Side-chain swaps in a minibinder against a Bacillota nucleotidyltransferase domain-containing protein

Target sequence: MRDLSQIKEKIGHLQTFFHQQRQVMTVYIFGSFGTSEQSPLSDIDLAVLFDSNLSLLDELRFAAEVSSVLGRDDVDVINLNKAPVYIQHRAIYSGSRIYEKTPEKTQDFIENVLEEYHDYEFIYRKFQDDCRLGLMEEYLDG

Starting binder sequence: MTEEELRAEIRRALRRYERFKRYAIDFLEEEGDDNPDDLNALEELAAWFLEQDINNALKRRYIEQARQ

Here is the predicted structure of the unmutated complex.
């Protein structure tokens, strides 16, 4: 279980903010933040499922608002709608869900990800086991 | 963030992207995997990380401008 006590109050503020955003369906926090591998320089990685495509400008505005709510500039917001299935699967399996507007939308997303991930599971699992997978973790954790 | 600083961030992101692609190629070679679908999947992941690096730089610039 991920430890979010460092930002507990801010998580409540984020949930209120996400509820007010009609397009936000599901949010996970993932990466090293709140885990035993966290360092003082770890970014906060948020993976967000939207109900529709956002323009680049809308994504930037959303990310800036999230940074403002958390009072931190080291927050990465990942658009799950556009992410490769490897990242989507990582968010679901390694992340902690901190917001869900509609359980049915979350369930549909998870089912689609698992179906697509199955096609690539062999190569992704082997790649993850290789020492070179650490490079990908550095990108996700900041 | 100045235009010059943004361009420097993009150049750094491109270098990371090229390194990731080289790692993916070497990995598949060591595994004896010549399936083009496997290479395509890893290259798509590399391209996505590049896009994230660029978008994060744009976000920082946007935040700095909004604070003025």
């Amino acid at each position: 279980m991920r430890d979010l006590s460092q930002i507990k109050e801010k998580i409540g503020h984020l949930q209120t903010f996400f509820h007010q955003q009609r397009q936000v369906m599901t949010v996970y926090i993932f990466g090293s933040f709140g885990t035993s591998e966290q360092s003082p320089l770890s970014d906060i990685d948020l993976a967000v499922l939207f109900d529709s495509n956002l323009s680049l400008l809308d994504e930037l505005r959303f990310a800036a608002e999230v940074s403002s709510v958390l009072g931190r500039d080291d927050v990465d917001v990942i658009n799950l709608n556009k992410a490769p299935v490897y990242i989507q699967h990582r968010a679901i399996y390694s992340g902690s869900r901190i917001y869900e507007k509609t359980p049915e939308k979350t369930q549909d997303f998870i089912e689609n990800v698992l179906e697509e991930y199955h096609d690539y599971e062999f190569i992704y699992r082997k790649f993850q086991d290789d020492c070179r997978l650490g490079l990908m973790e550095e990108y996700l954790d900041g | 963030m100045t235009e010059e600083e943004l361009r420097a961030e993009i150049r750094r992101a491109l270098r990371r992207y090229e390194r990731f692609k080289r790692y993916a190629i070497d990995f598949l070679e060591e595994e004896g995997d010549d399936n083009p679908d496997d290479l395509n999947a890893l290259e798509e992941l590399a391209a996505w990380f590049l896009e994230q690096d660029i978008n994060n730089a744009l976000k920082r610039r946007y935040i700095e401008q909004a604070r003025q």

The target was a nucleotidyltransferase domain-containing protein from Bacillota, and the 68-residue binder met its largely helical site with two helices. Binder helix 1 lay against target Ile123, Lys126, Phe127 and Tyr139. Helix 2 ran across a hydrophobic patch of target Ile78, Pro84, Tyr86 and Ile87, then on to target Leu60, Ala63, Ala64 and Asp73. All structures and binding effects here, however believable, were computed rather than measured. A script chose the swaps and applied them to the best design so far, the incumbent.

The p.Lys59Asn + p.Ile63Leu variant, set against the starting incumbent, was a weaker predicted binder. Binder Lys59 had rested on target Ala63 and hydrogen-bonded to the backbone of target Val75. The shorter Asn lost that bond and only grazed the surface, while binder Tyr62 came off target Arg61. Leu at 63 still met target Ala64, so the lost reach at 59 seemed the likelier cause, though it was not isolated.

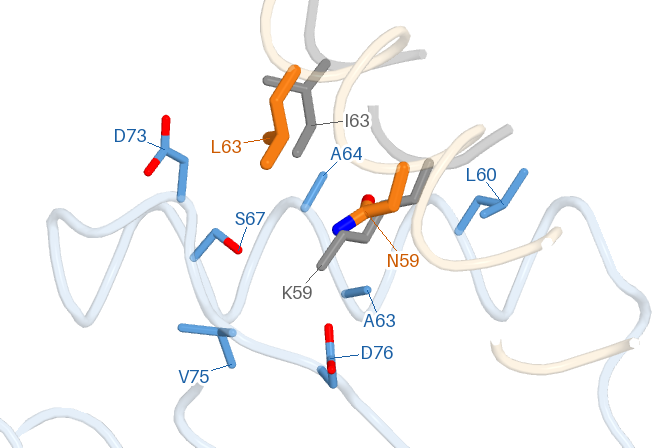
The p.Lys59Asn + p.Ile63Leu swaps, with old side chains in gray, new ones in orange, and target residues including Ala63, Ala64 and Val75 in blue. The close-ups each come from a single predicted structure, whose polar contacts are dashed; a bond that most other predictions lack is treated as absent in the text.

In this binder, p.Ala41Gly + p.Leu58Phe reduced predicted binding. Binder Ala41 had skimmed target Tyr124, and binder Leu58 had sat against target Leu60. The new design could not be placed reliably on the target. Gly tends to destabilize helices and Phe may have been too bulky, but neither explanation could be checked.

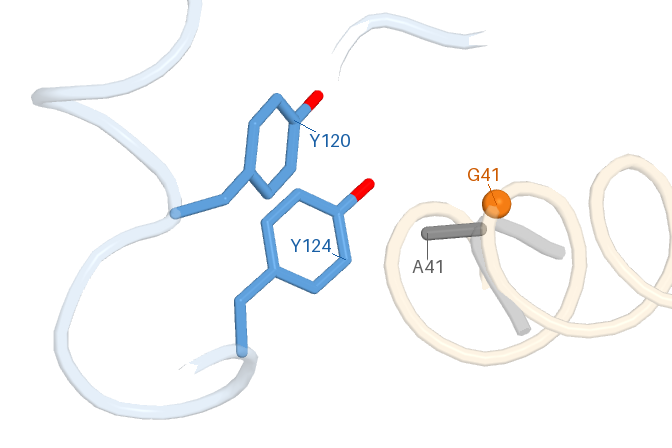
The p.Ala41Gly swap beside target Tyr120 and Tyr124.

Introduced into the binder, p.Leu45Tyr + p.Leu58Ile gave a computed affinity that was severely compromised. Binder Leu45 had nestled among target Pro84, Tyr86 and Ile87, where a larger ring with a polar tip might fit poorly. Ile put a beta-branched side chain, less comfortable in a helix, at the position that had faced target Leu60. With no trustworthy bound model, either swap could have been responsible.

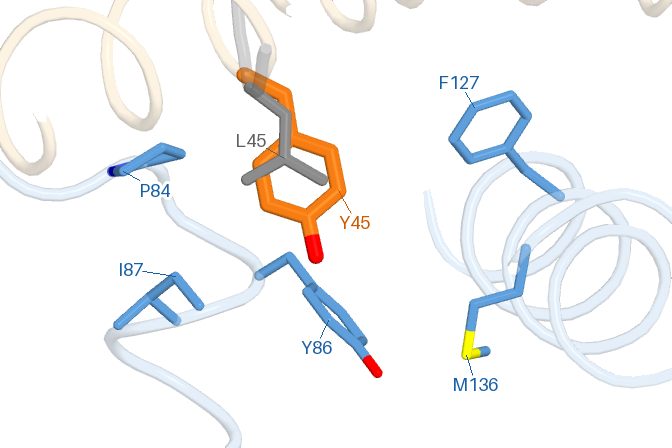
The p.Leu45Tyr swap with target Pro84, Tyr86, Ile87 and Phe127.

The modelled effect of p.Ala41Leu + p.Lys59Phe on binding was about neutral, and the incumbent stayed. Binder Leu41 reached target Tyr120. Phe at 59 gave up the backbone hydrogen bond but spread over target Leu60, Ala63 and Ala64, while binder Phe49 left target Ile87. Added nonpolar contact may have offset the losses.

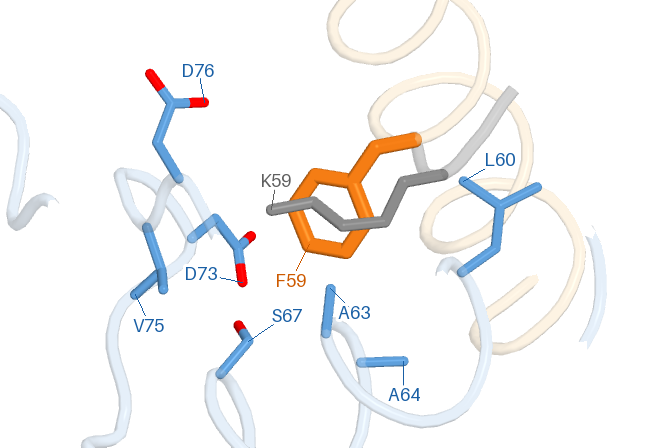
The p.Lys59Phe swap near target Leu60, Ala63, Ala64 and Val75.

Once p.Leu42Phe + p.Leu45Lys was introduced, the predicted interaction weakened sharply. Binder Leu42 had leaned on target Phe127, and the variant had no dependable binding mode. Burying a charged Lys in the patch around target Ile87 would probably be costly, although crowding by Phe at 42 could also have contributed.

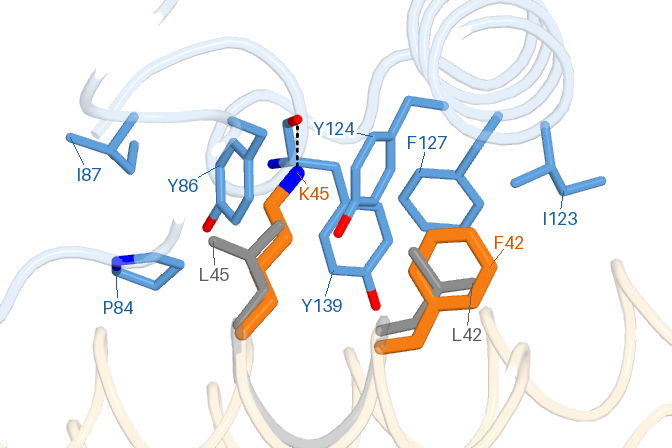
The p.Leu42Phe + p.Leu45Lys swaps with target Pro84, Tyr86, Ile87 and Phe127.

Due to p.Asp37Trp + p.Leu42Val, the modelled interaction was undermined. Trp, despite its size, only brushed target Tyr120, as Asp had. The shorter Val no longer held target Phe127, a plausible source of the decline. A new hydrogen bond from binder Lys59 to target Ser67 apparently did not compensate.

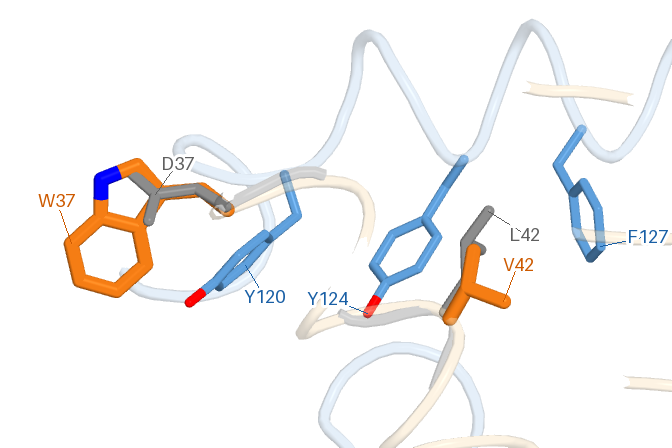
The p.Asp37Trp + p.Leu42Val swaps beside target Tyr120, Tyr124 and Phe127.

The p.Arg16His + p.Leu28Trp variant was predicted to bind about as well as the incumbent, and was not kept. In helix 1, Arg16 had lain against target Tyr139, whereas His made only glancing contact there and with target Glu138. Trp at 28 lost the hold Leu had on target Ile123, but binder Leu42 picked that residue up, which may have cushioned the change.

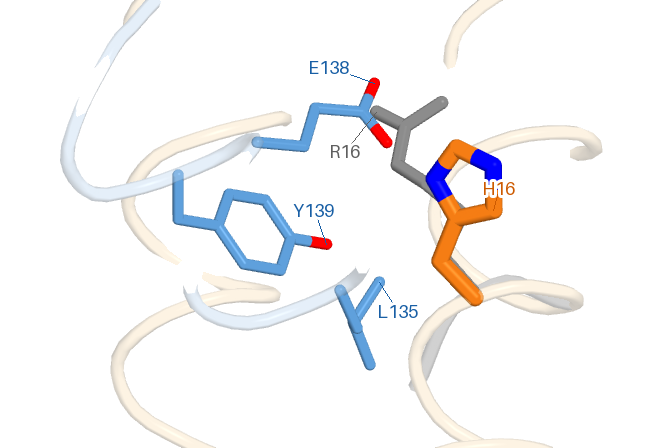
The p.Arg16His swap near target Leu135, Glu138 and Tyr139.

In this binder, p.Lys59Arg + p.Tyr62Phe lowered computed binding. Arg kept the contacts of Lys and added target Leu60 and a hydrogen bond to target Ser67. Phe, however, did not settle against target Arg61 and Ala64 as Tyr had. That suggested position 62 as the trouble, though the contacts did not show why removing a hydroxyl should matter.

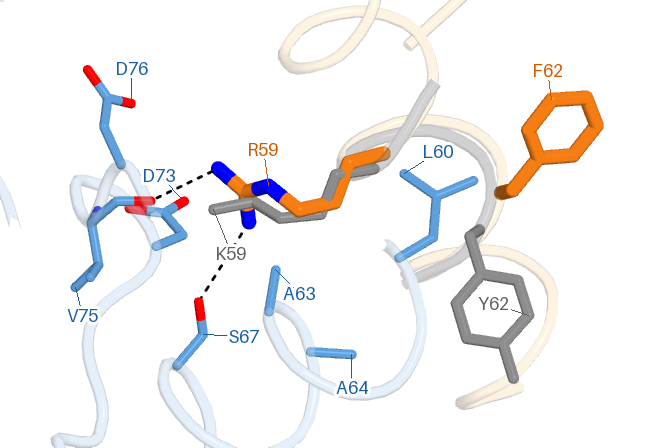
The p.Lys59Arg + p.Tyr62Phe swaps with target Leu60, Ala63, Ala64, Ser67 and Val75.

Introducing p.Asp37Phe + p.Gln52Ile compromised the expected affinity. Phe stayed at the fringe of target Tyr120, and Ile lost the faint contact Gln had with target Ile78. Binder Phe49 slipped off target Ile87, although binder Arg19 gained a salt bridge to target Glu138 and binder Lys59 a hydrogen bond to target Ser67. These mixed changes offered no clear explanation.

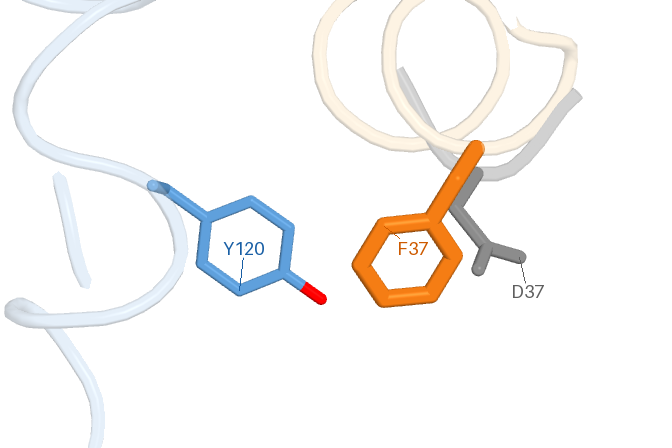
The p.Asp37Phe swap beside target Tyr120.

The predicted effect of p.Leu58Val + p.Ile63Asp on binding was negative. The original side chains had covered target Leu60 and Ala64, respectively, and the variant's position on the target was uncertain. Shortening one and putting a charge on the other probably matched this nonpolar helix face poorly.

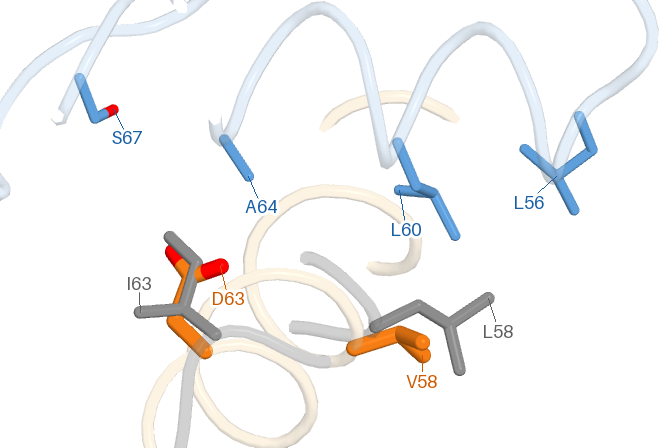
The p.Leu58Val + p.Ile63Asp swaps with target Leu56, Leu60, Ala64 and Ser67.

Once p.Glu31Gln + p.Leu58Val was introduced, the computed interaction weakened. Neutral Gln could not keep the salt bridge from binder Glu31 to target Lys126, and Val scarcely reached target Leu60. Nearby, binder Lys59 and Tyr62 lost their packing against target Ala63 and Ala64, respectively. Both the missing charge pair and the looser end of helix 2 may have counted.

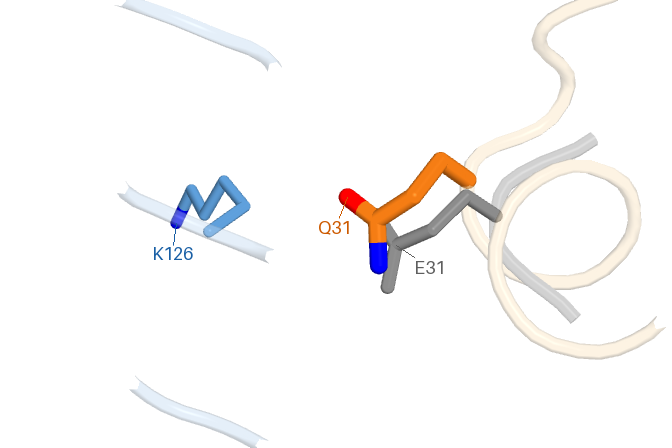
The p.Glu31Gln swap beside target Lys126.

With p.Phe49Tyr + p.Arg67His, the predicted strength of the interaction was essentially undisturbed, so the starting design remained the incumbent. Binder Phe49 had contacted target Ile87 and Tyr139, whereas Tyr merely skirted target Tyr86, Ile87 and Arg90. His at 67 dropped the salt bridge to target Asp73. Neither original side chain therefore seemed essential.

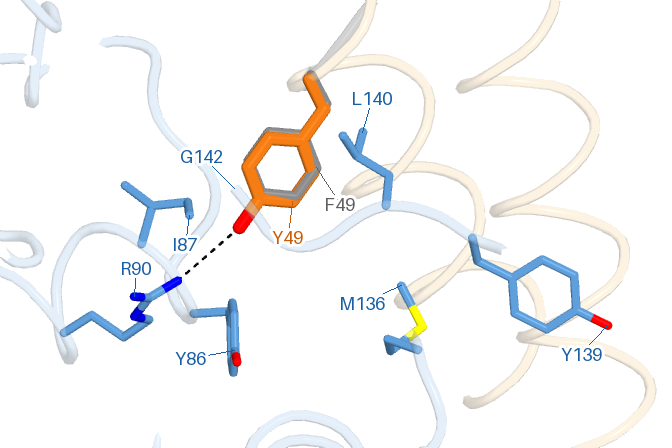
The p.Phe49Tyr swap near target Tyr86, Ile87, Arg90 and Tyr139.

The p.Asp37Met + p.Phe49Gln variant, set against the incumbent, was a stronger predicted binder and took its place. Met touched target Tyr120 as lightly as Asp had, and Gln made no lasting contact where Phe had met target Ile87 and Tyr139. The new packing was elsewhere, between binder Tyr23 and target Met136. Removing the ring might have let helix 1 settle differently, but the contacts did not establish that, and neither swap could be credited alone.

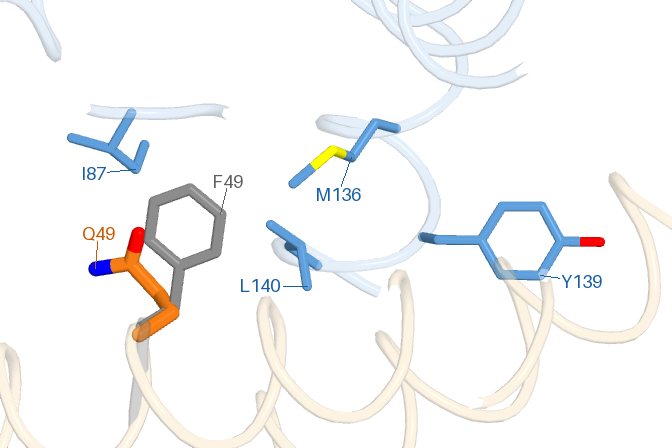
The p.Phe49Gln swap with target Ile87, Met136, Tyr139 and Leu140.

In this new incumbent, p.Arg22Glu + p.Asn55Lys boosted predicted binding, and both swaps were carried forward. Binder Asn55 had hardly reached target Leu56 and Leu60. Lys, with its long carbon chain and charged tip, lay on target Leu56 and formed a salt bridge with target Glu59. Glu at 22 sat against target Tyr139, which Arg had only grazed. Binder Arg16 also engaged target Leu140 and paired with target Glu137 and Asp141. These gains seemed to outweigh binder Tyr62 leaving target Arg61 and binder Ile63 leaving target Ala64.

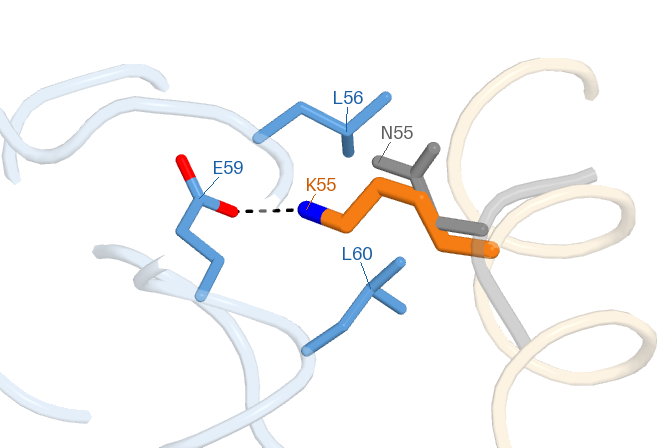
The p.Asn55Lys swap beside target Leu56, Glu59 and Leu60.

Added to that binder, p.Arg19Lys + p.Asn56Arg improved the computed affinity and gave a new incumbent. Binder Asn56 had hydrogen-bonded to Asp76 on a target strand, and Arg both lay against that residue and formed a salt bridge with it. Binder Arg19 had packed against target Tyr139 and Leu140 and bonded to their backbones, while Lys kept the Leu140 packing and bonded to the backbone of target Gly142. Binder Ile63 regained target Ala64. The new charge pair was an attractive explanation, but was not tested separately.

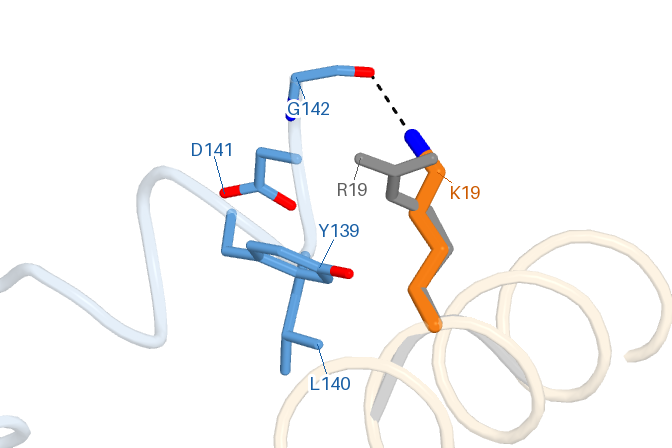
The p.Arg19Lys swap with target Tyr139, Leu140, Asp141 and Gly142.

The modelled effect of p.Ala46Gly + p.Lys59Gln on binding was strongly negative, and the swaps were discarded. In the incumbent, Lys59 had hydrogen-bonded to target Ser67 and the backbones of target Asp73 and Val75. Gln kept only the Val75 bond, along with packing on target Ala63. Far away, binder Arg16 abandoned target Glu137, Leu140 and Asp141 for target Tyr139. Neither Ala nor Gly at 46 steadily touched the target, so any harm there was probably indirect, through a more flexible helix.

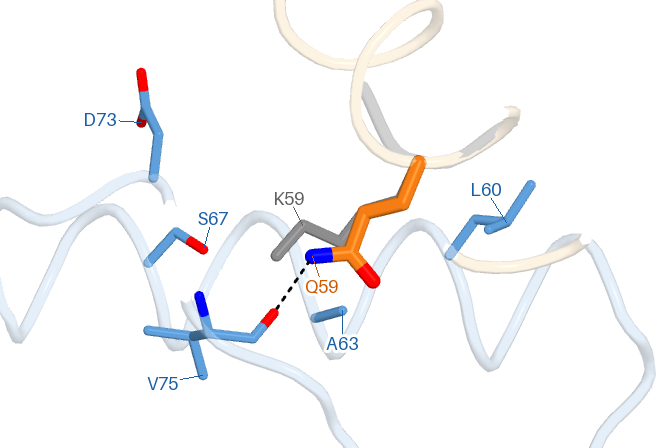
The p.Lys59Gln swap near target Ala63, Ser67, Asp73 and Val75.

The best design overall carried p.Arg19Lys + p.Arg22Glu + p.Asp37Met + p.Phe49Gln + p.Asn55Lys + p.Asn56Arg. It was predicted to bind far better than the start, with a confidently modelled interface.

Final binder sequence: MTEEELRAEIRRALRRYEKFKEYAIDFLEEEGDDNPMDLNALEELAAWQLEQDIKRALKRRYIEQARQ

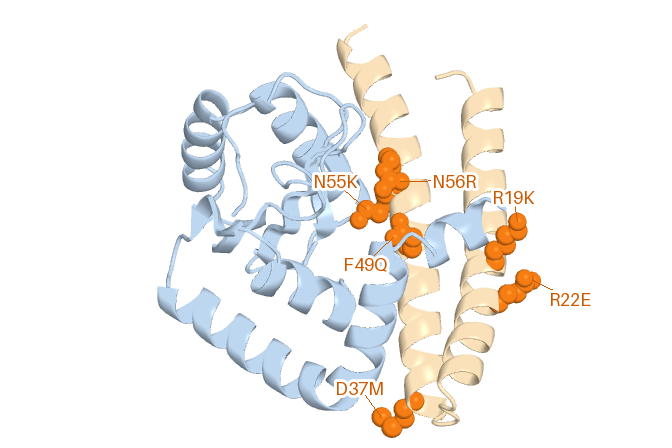
The whole final complex, with the target in pale blue, the binder in pale orange, and side chains that differ from the start as orange spheres.

For this target, the predictions favored a hydrophobic centre left largely as it began. In the best design, binder Leu45 and Trp48 covered the patch around target Ile87, and binder Phe20, Tyr23, Phe27 and Leu42 gathered around target Phe127. Binder Leu58, Tyr62 and Ile63 lay along the target helix bearing Leu60 and Ala64. Leu was the favored side chain at binder positions 42, 45 and 58, since every design replacing one fared worse, though always with a second swap present.

Around that centre, the predictions favored long, charged side chains facing opposite charges: binder Arg16 with target Glu137 and Asp141, binder Lys55 with target Glu59, binder Arg56 with target Asp76, and binder Glu31 with target Lys126. Binder Lys19 and Glu22 suited the target's C-terminal end, and binder Lys59 reached target Ser67 and nearby backbone, although Phe was tolerated there in one pairing. Binder position 49 did not need a ring, and Met37 with Gln49 did well. The things to avoid, as far as paired swaps could show, were Gly within binder helix 2, charge or extra bulk at 45, Asp at 63, shorter polar residues at 59, and aromatic rings at 37 that found little to rest on.